# Editing a nanobody against a Paenibacillus ankyrin repeat protein

The starting design is a nanobody that sits across the helices and adjoining loops of its target, an ankyrin repeat domain-containing protein from Paenibacillus.

Starting binder: QVQLQESGGGLVQAGGSLRLSCAASGSIEPNLRAGWYRQAPGKQRELVAHSTFSDYTNYADSVKGRFTISRDNAKNTVYLQMNSLKPEDTAVYYCNAVVLINLLTMGEYWGQGTQVTVSS

Target: MCWGWTALHQAVDLSIDGTLQTGGSPGEEPVDILEYLLDRGADVHITDSKGSSPIDVAMSYKSEKIVQFLQEYRPVQPD

The predicted pose of the binder on its target:
Amino acid sequence: MCWGWTALHQAVDLSIDGTLQTGGSPGEEPVDILEYLLDRGADVHITDSKGSSPIDVAMSYKSEKIVQFLQEYRPVQPD
Amino acid sequence: QVQLQESGGGLVQAGGSLRLSCAASGSIEPNLRAGWYRQAPGKQRELVAHSTFSDYTNYADSVKGRFTISRDNAKNTVYLQMNSLKPEDTAVYYCNAVVLINLLTMGEYWGQGTQVTVSS
Repeated sequence: MCWGWTALHQAVDLSIDGTLQTGGSPGEEPVDILEYLLDRGADVHITDSKGSSPIDVAMSYKSEKIVQFLQEYRPVQPD
Repeated sequence: QVQLQESGGGLVQAGGSLRLSCAASGSIEPNLRAGWYRQAPGKQRELVAHSTFSDYTNYADSVKGRFTISRDNAKNTVYLQMNSLKPEDTAVYYCNAVVLINLLTMGEYWGQGTQVTVSS
């Protein structure tokens, strides 16, 4: 894992890499772990030591599904 | 902290079946992803199957159609039903779980392993 990763960074990596390890295709990545963390207040904008957000990690894997999910997520209680 | 306890391994003839269980204790958070890896003598540990807490499952190609992973989230337990076993399935099987520690950290935990031996 990279320096300064939050649980959300780790979950993005876990979901995408776990899909790739089993020979899965783009669009098969699970989002349930991401949704769980986001519902508990995980921050999609927090950055690691390289300035990368969880969205940037998904973009580096070229996971359109995860990028779109993170960009479109709406918390139940928005501020 | 989180502890994983495997059970269900043993010796079985080719074509037979076994069911492995792995119970997690020591955390109130769900196992976000749990699964099974195996390691045969002289080989690298390889993924067999994993399941997210909402039952998104993945299987290694070598076991698809023969093995089924399932979960009982109320008991924090994951199962591996192994059917149509082959001598090539002989390995130590390790339970693996990923658990949320806090929003900054997830923890990954491993069981001690259970031997599965499939004889011809």

All structures and binding outcomes here are computed rather than measured. Numbering runs sequentially along each chain, without an antibody scheme, and every edit is in the binder.

The binder's CDR1 loop lies on target Ile33 and Tyr36, with a salt bridge to Arg40. CDR2 meets target Thr22, Glu28, Pro30 and Asp32, while CDR3 covers target Thr6, Ala7, Leu14 and Leu37. Each mutant is compared with the working design, the best so far.

## 1. P30Y and L32I

Problem: In CDR1, binder Pro30 rests on target Tyr36, and binder Leu32 on target Ile33 and Tyr36. What do P30Y and L32I do?

Solution: Predicted binding is about the same, so neither is kept. The pose shifts: Tyr30 hydrogen-bonds to target Asp32 and Ile32 reaches target Leu14, but binder Glu29 loses its salt bridge and Thr52 its hydrogen bond. Gains and losses may cancel.

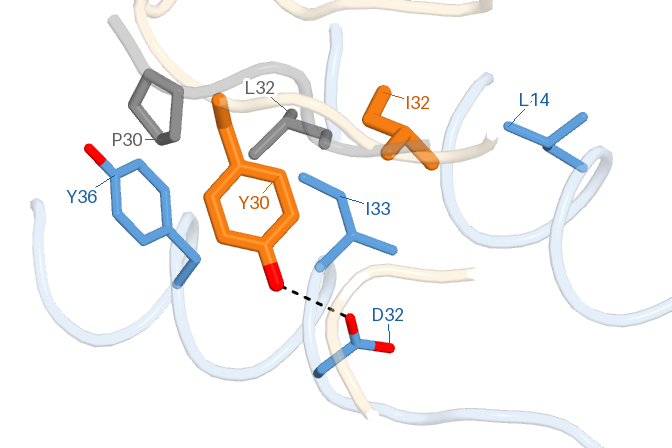
P30Y and L32I, with old side chains gray, new ones orange, and target Leu14, Asp32, Ile33 and Tyr36 blue. Each close-up shows one of several predicted models, with close polar atoms joined by dashes; a bond that most other predictions lack is treated as absent in the text.

## 2. Y59F and L103I

Problem: CDR2's Tyr59 grazes target Thr22. CDR3's Leu103 lies against target Arg40, Gly41 and Ala42 and shares a backbone hydrogen bond with Ala7. How do Y59F and L103I fare?

Solution: The pair is predicted to be neutral and is dropped. Phe59 has no lasting contact, while Ile103 loses the backbone bond but still meets target Arg40 and Ala42, which may suffice.

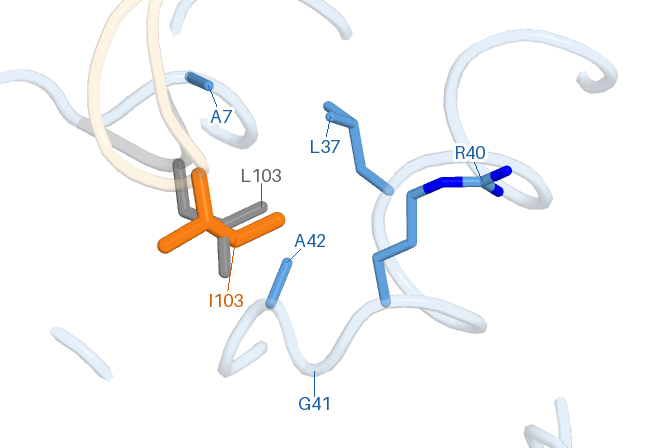
L103I beside target Ala7, Arg40 and Ala42.

## 3. Y59L, V98N and L104F

Problem: Binder Tyr59 skims target Thr22. In CDR3, Val98 touches target Leu14, and Leu104 covers target Thr6 while pairing backbones with Ala7. What follows from Y59L, V98N and L104F?

Solution: Predicted affinity holds level, and the working design stays. Asn98 still touches target Leu14 and Phe104 keeps its backbone bond, though binder Leu103 loses its own. These sites seem to allow some variety.

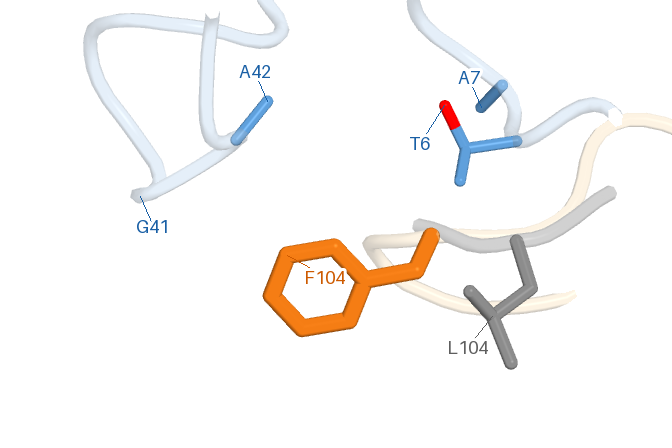
L104F beside target Thr6 and Ala7.

## 4. Y56G

Problem: CDR2's Tyr56 leans on target Glu28 and Pro30 and hydrogen-bonds to the Glu28 backbone. What is the effect of Y56G?

Solution: The mutant is predicted to bind worse and is discarded. No reliable pose emerges, but glycine has no side chain, so losing the ring's contacts is the likely cause.

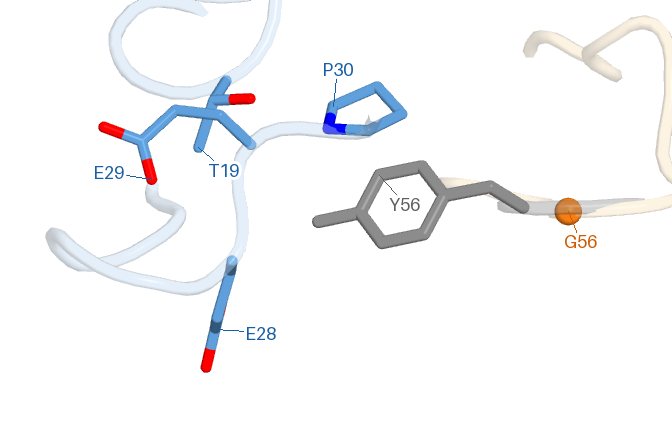
Y56G near target Glu28 and Pro30.

## 5. Y56H

Problem: What if Y56H instead replaces that tyrosine against target Glu28 and Pro30?

Solution: Predicted binding hardly changes, and tyrosine stays. His56 keeps the hydrogen bond and the contact with target Pro30, suggesting that another ring with a hydrogen-bond donor can do the job.

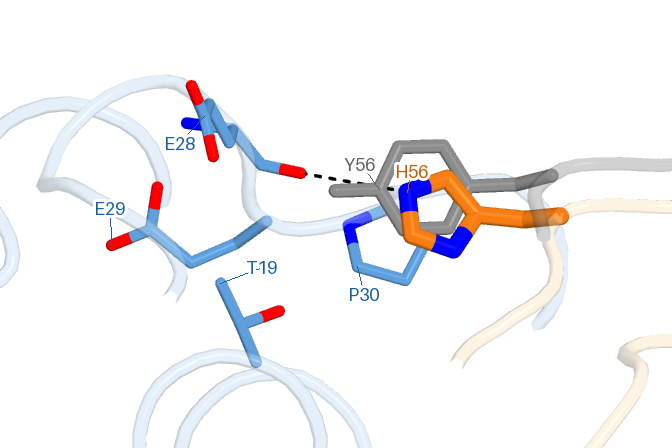
Y56H near target Glu28 and Pro30.

## 6. F53Y, V98D and L104I

Problem: CDR2's Phe53 contacts target Asp32, Ile33 and Tyr36. Binder Val98 meets target Leu14, and binder Leu104 meets target Thr6 and Ala7. How do F53Y, V98D and L104I fare?

Solution: Predicted affinity falls, and none is kept. The pose is too uncertain to read. Placing a charge beside hydrophobic target Leu14 could be costly, but no edit is isolated.

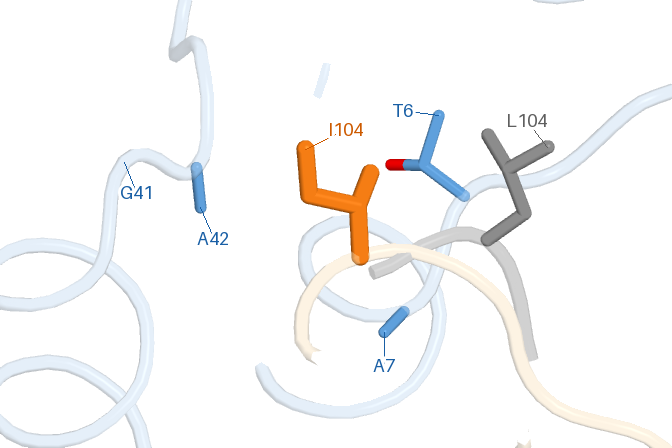
L104I beside target Thr6 and Ala7.

## 7. Y56D

Problem: Binder Tyr56 spans target Glu28 and Pro30. What does Y56D do?

Solution: It is predicted to impair binding and is dropped. The mutant cannot be placed with confidence. Aspartate lacks both ring and donor, and may also repel target Glu28.

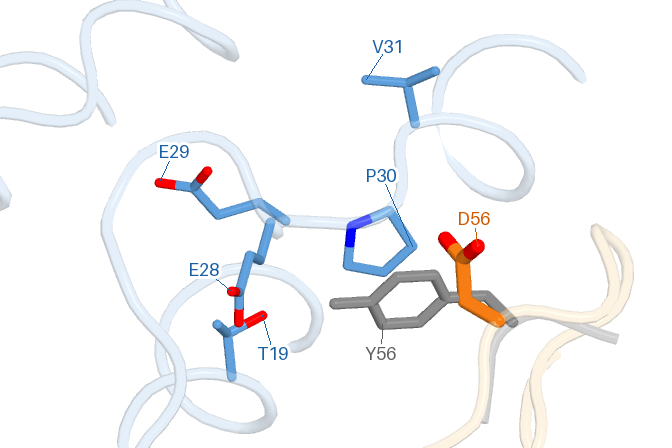
Y56D laid onto the working design's pose, near target Glu28, Glu29 and Pro30.

## 8. F53I and L103W

Problem: Binder Phe53 sits on target Asp32, Ile33 and Tyr36, while binder Leu103 links target Ala7 with Arg40 through Ala42. What comes of F53I and L103W?

Solution: Together they are predicted to be neutral, leaving the working design unchanged. Ile53 lets go of target Ile33, and Trp103 lies on target Leu37 and Arg40 without the backbone bond. New hydrogen bonds to target Gln10 and Gln21 may offset the losses.

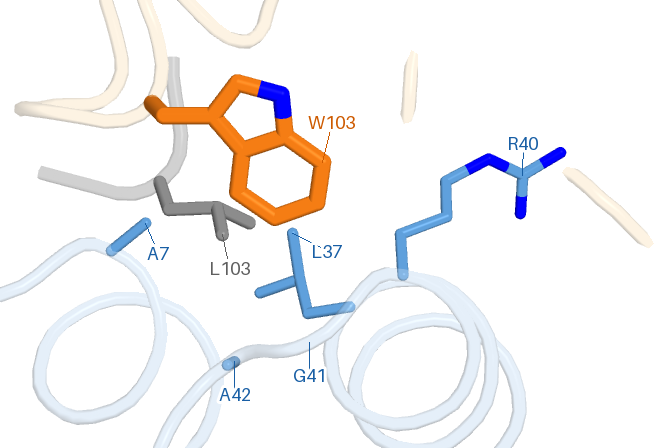
L103W beside target Ala7, Leu37 and Arg40.

## 9. E29D

Problem: CDR1's Glu29 hydrogen-bonds to target Tyr36 and forms the salt bridge with target Arg40. How does E29D fare?

Solution: Predicted affinity is similar, and the edit is not adopted. The shorter Asp29 only brushes target Tyr36, so both interactions probably contribute little, as is common for polar contacts competing with water.

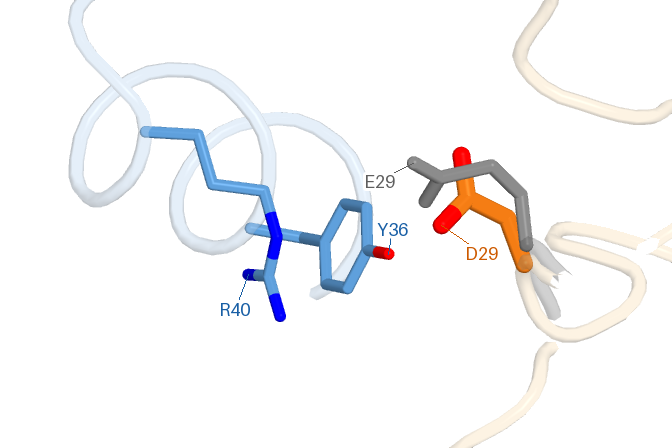
E29D near target Tyr36 and Arg40.

## 10. F53I and L104Y

Problem: Binder Phe53 touches target Asp32, Ile33 and Tyr36, and binder Leu104 meets target Thr6 and Ala7. What happens with F53I and L104Y?

Solution: Predicted binding is stronger, and this becomes the working design. Ile53 contacts target Asp32 and Tyr36, while Tyr104 rests on target Thr6 without the backbone bond. The contacts do not explain the gain, and neither edit is tested alone.

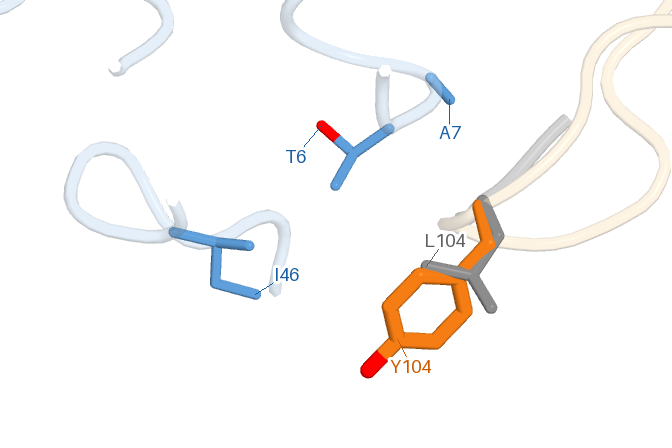
L104Y beside target Thr6, Ala7 and Ile46.

## 11. I53E and Y104W

Problem: Binder Ile53 now lies on target Asp32 and Tyr36, and binder Tyr104 on target Thr6. What do I53E and Y104W do?

Solution: Predicted affinity falls sharply, and both are discarded. There is no dependable pose. Glutamate may repel target Asp32, or tryptophan may be too bulky for its site.

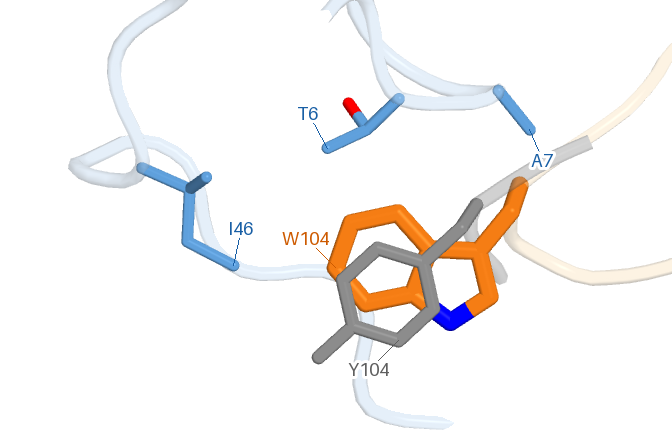
Y104W beside target Thr6, Ala7 and Ile46.

## 12. S54A, L103V and Y104R

Problem: CDR2's Ser54 makes a backbone hydrogen bond to target Asp32. Binder Leu103 engages target Ala7 and Arg40 through Ala42, and binder Tyr104 covers target Thr6. How do S54A, L103V and Y104R fare?

Solution: The set is predicted to be deleterious and is dropped. Ala54 preserves serine's contacts and Arg104 pairs backbones with target Ala7, but Val103 scarcely reaches the target. Valine may be too short, though the other edits could contribute.

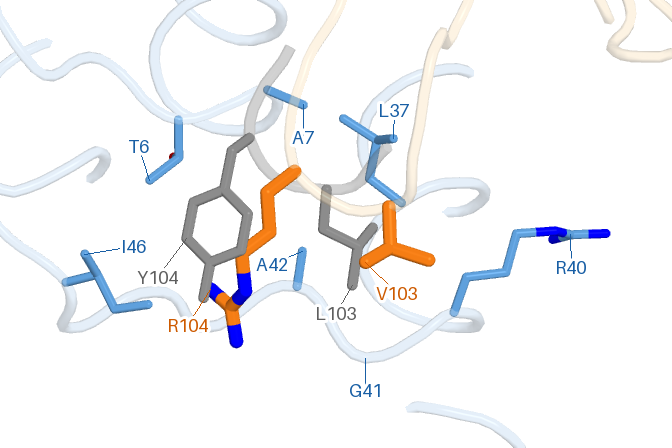
L103V and Y104R among target Thr6, Ala7, Arg40 and Ala42.

## 13. T52Y, S54G and T105L

Problem: CDR2's Thr52 touches target Ile33 and, like binder Ser54, hydrogen-bonds to target Asp32. CDR3's Thr105 grazes target Ala7 and Gln10. What follows from T52Y, S54G and T105L?

Solution: The mutant is predicted to bind better, and all three carry forward. Tyr52 hydrogen-bonds to the backbone of target Leu14 and lies against Pro30 and Ile33, while Gly54 and Leu105 make only glancing contact. Binder Glu29 loses its polar contacts. The larger ring plausibly fills its site better, but its share is not isolated.

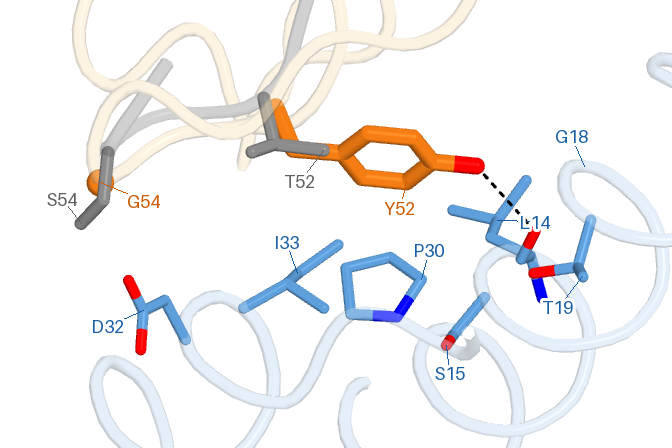
T52Y and S54G among target Leu14, Pro30, Asp32 and Ile33.

## 14. P30M and N58T

Problem: Binder Pro30 rests on target Tyr36, and CDR2's Asn58 on target Thr22. What is the effect of P30M and N58T?

Solution: Predicted binding is weaker, so neither stays. Both positions keep their partners, and binder Glu29 regains its salt bridge. However, binder Leu32 leaves target Tyr36, and binder Met106 leaves target Ala11 and Leu14. That lost hydrophobic contact may outweigh the gains.

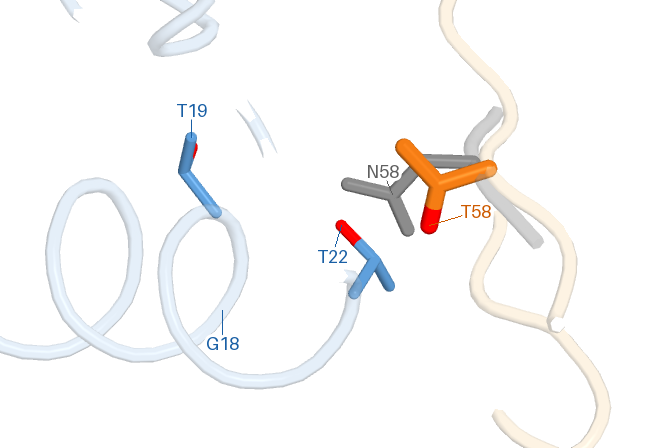
N58T near target Gly18, Thr19 and Thr22.

## 15. Y59S

Problem: Binder Tyr59 lightly brushes target Thr22. What does Y59S do?

Solution: Predicted affinity rises, and the edit joins the working design. Ser59 itself still makes little contact, but neighbouring Asn58 regains a hydrogen bond to target Thr22. The benefit may be indirect, with a small side chain letting CDR2 settle.

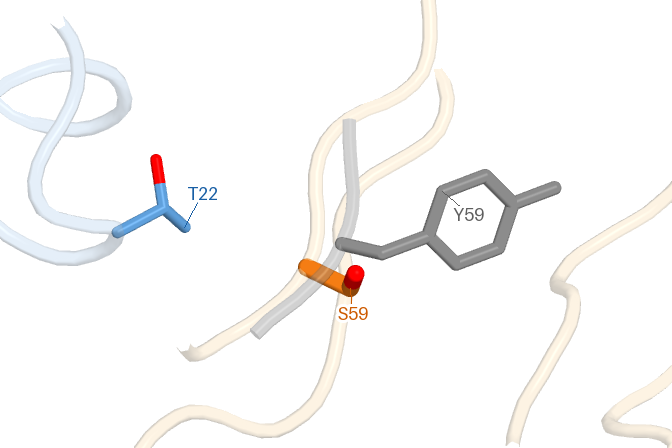
Y59S near target Thr22.

## 16. L100I and N102S

Problem: In CDR3, Leu100 presses against target Tyr36 and Leu37, and Asn102 skims target Ala7. How do L100I and N102S fare?

Solution: The pair is predicted to impair binding severely and is discarded. Both positions keep their contacts, though binder Tyr52 loses target Ser15 and binder Met106 loses target Leu14. CDR3 may change shape, but these small differences do not explain so large a drop.

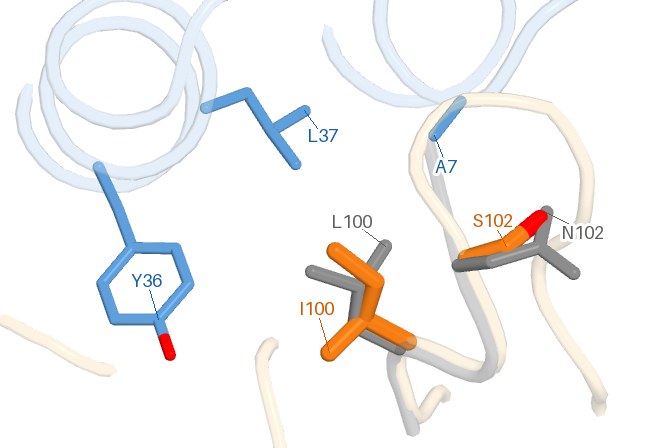
L100I and N102S beside target Ala7, Tyr36 and Leu37.

## The final design and what the target wants

The best design is mutant 15, carrying T52Y, F53I, S54G, Y59S, L104Y and T105L. It is predicted to bind far better than the start, with moderate confidence in the modelled interface.

Final binder: QVQLQESGGGLVQAGGSLRLSCAASGSIEPNLRAGWYRQAPGKQRELVAHSYIGDYTNSADSVKGRFTISRDNAKNTVYLQMNSLKPEDTAVYYCNAVVLINLYLMGEYWGQGTQVTVSS

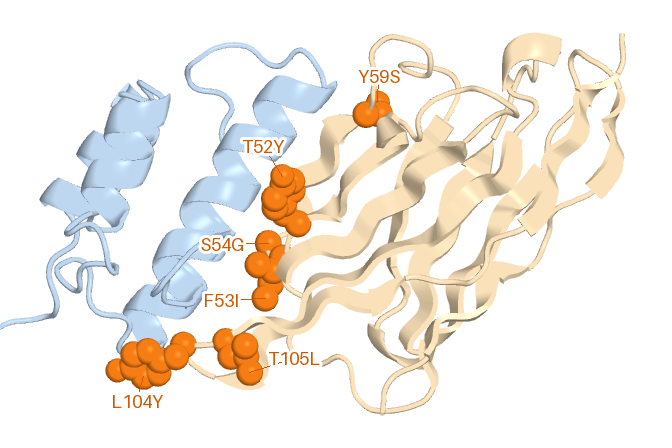
The final complex, with the target pale blue, the binder pale orange, and side chains that differ from the start as orange spheres.

The predictions favor hydrophobic cover on the target's helices. Binder Pro30, Leu32, Ile53 and Leu100 cover the patch formed by target Ile33, Tyr36 and Leu37, while binder Met106 reaches target Ala11 and Leu14. They also favor rings that hydrogen-bond to the target's backbone: tyrosine at binder position 52, tested alongside Gly54 and Leu105, and tyrosine or histidine at 56.

Elsewhere on the binder, they favor Asn58 with a small serine beside it, a side chain at least as large as leucine or isoleucine at 103, and Tyr104 together with Ile53. The salt bridge to target Arg40 appears dispensable.

The clearest things to avoid are glycine and aspartate at binder position 56. Combined edits also caution against acids at 53 or 98, valine at 103, and the pairs P30M with N58T and L100I with N102S, both of which draw binder Met106 off target Leu14.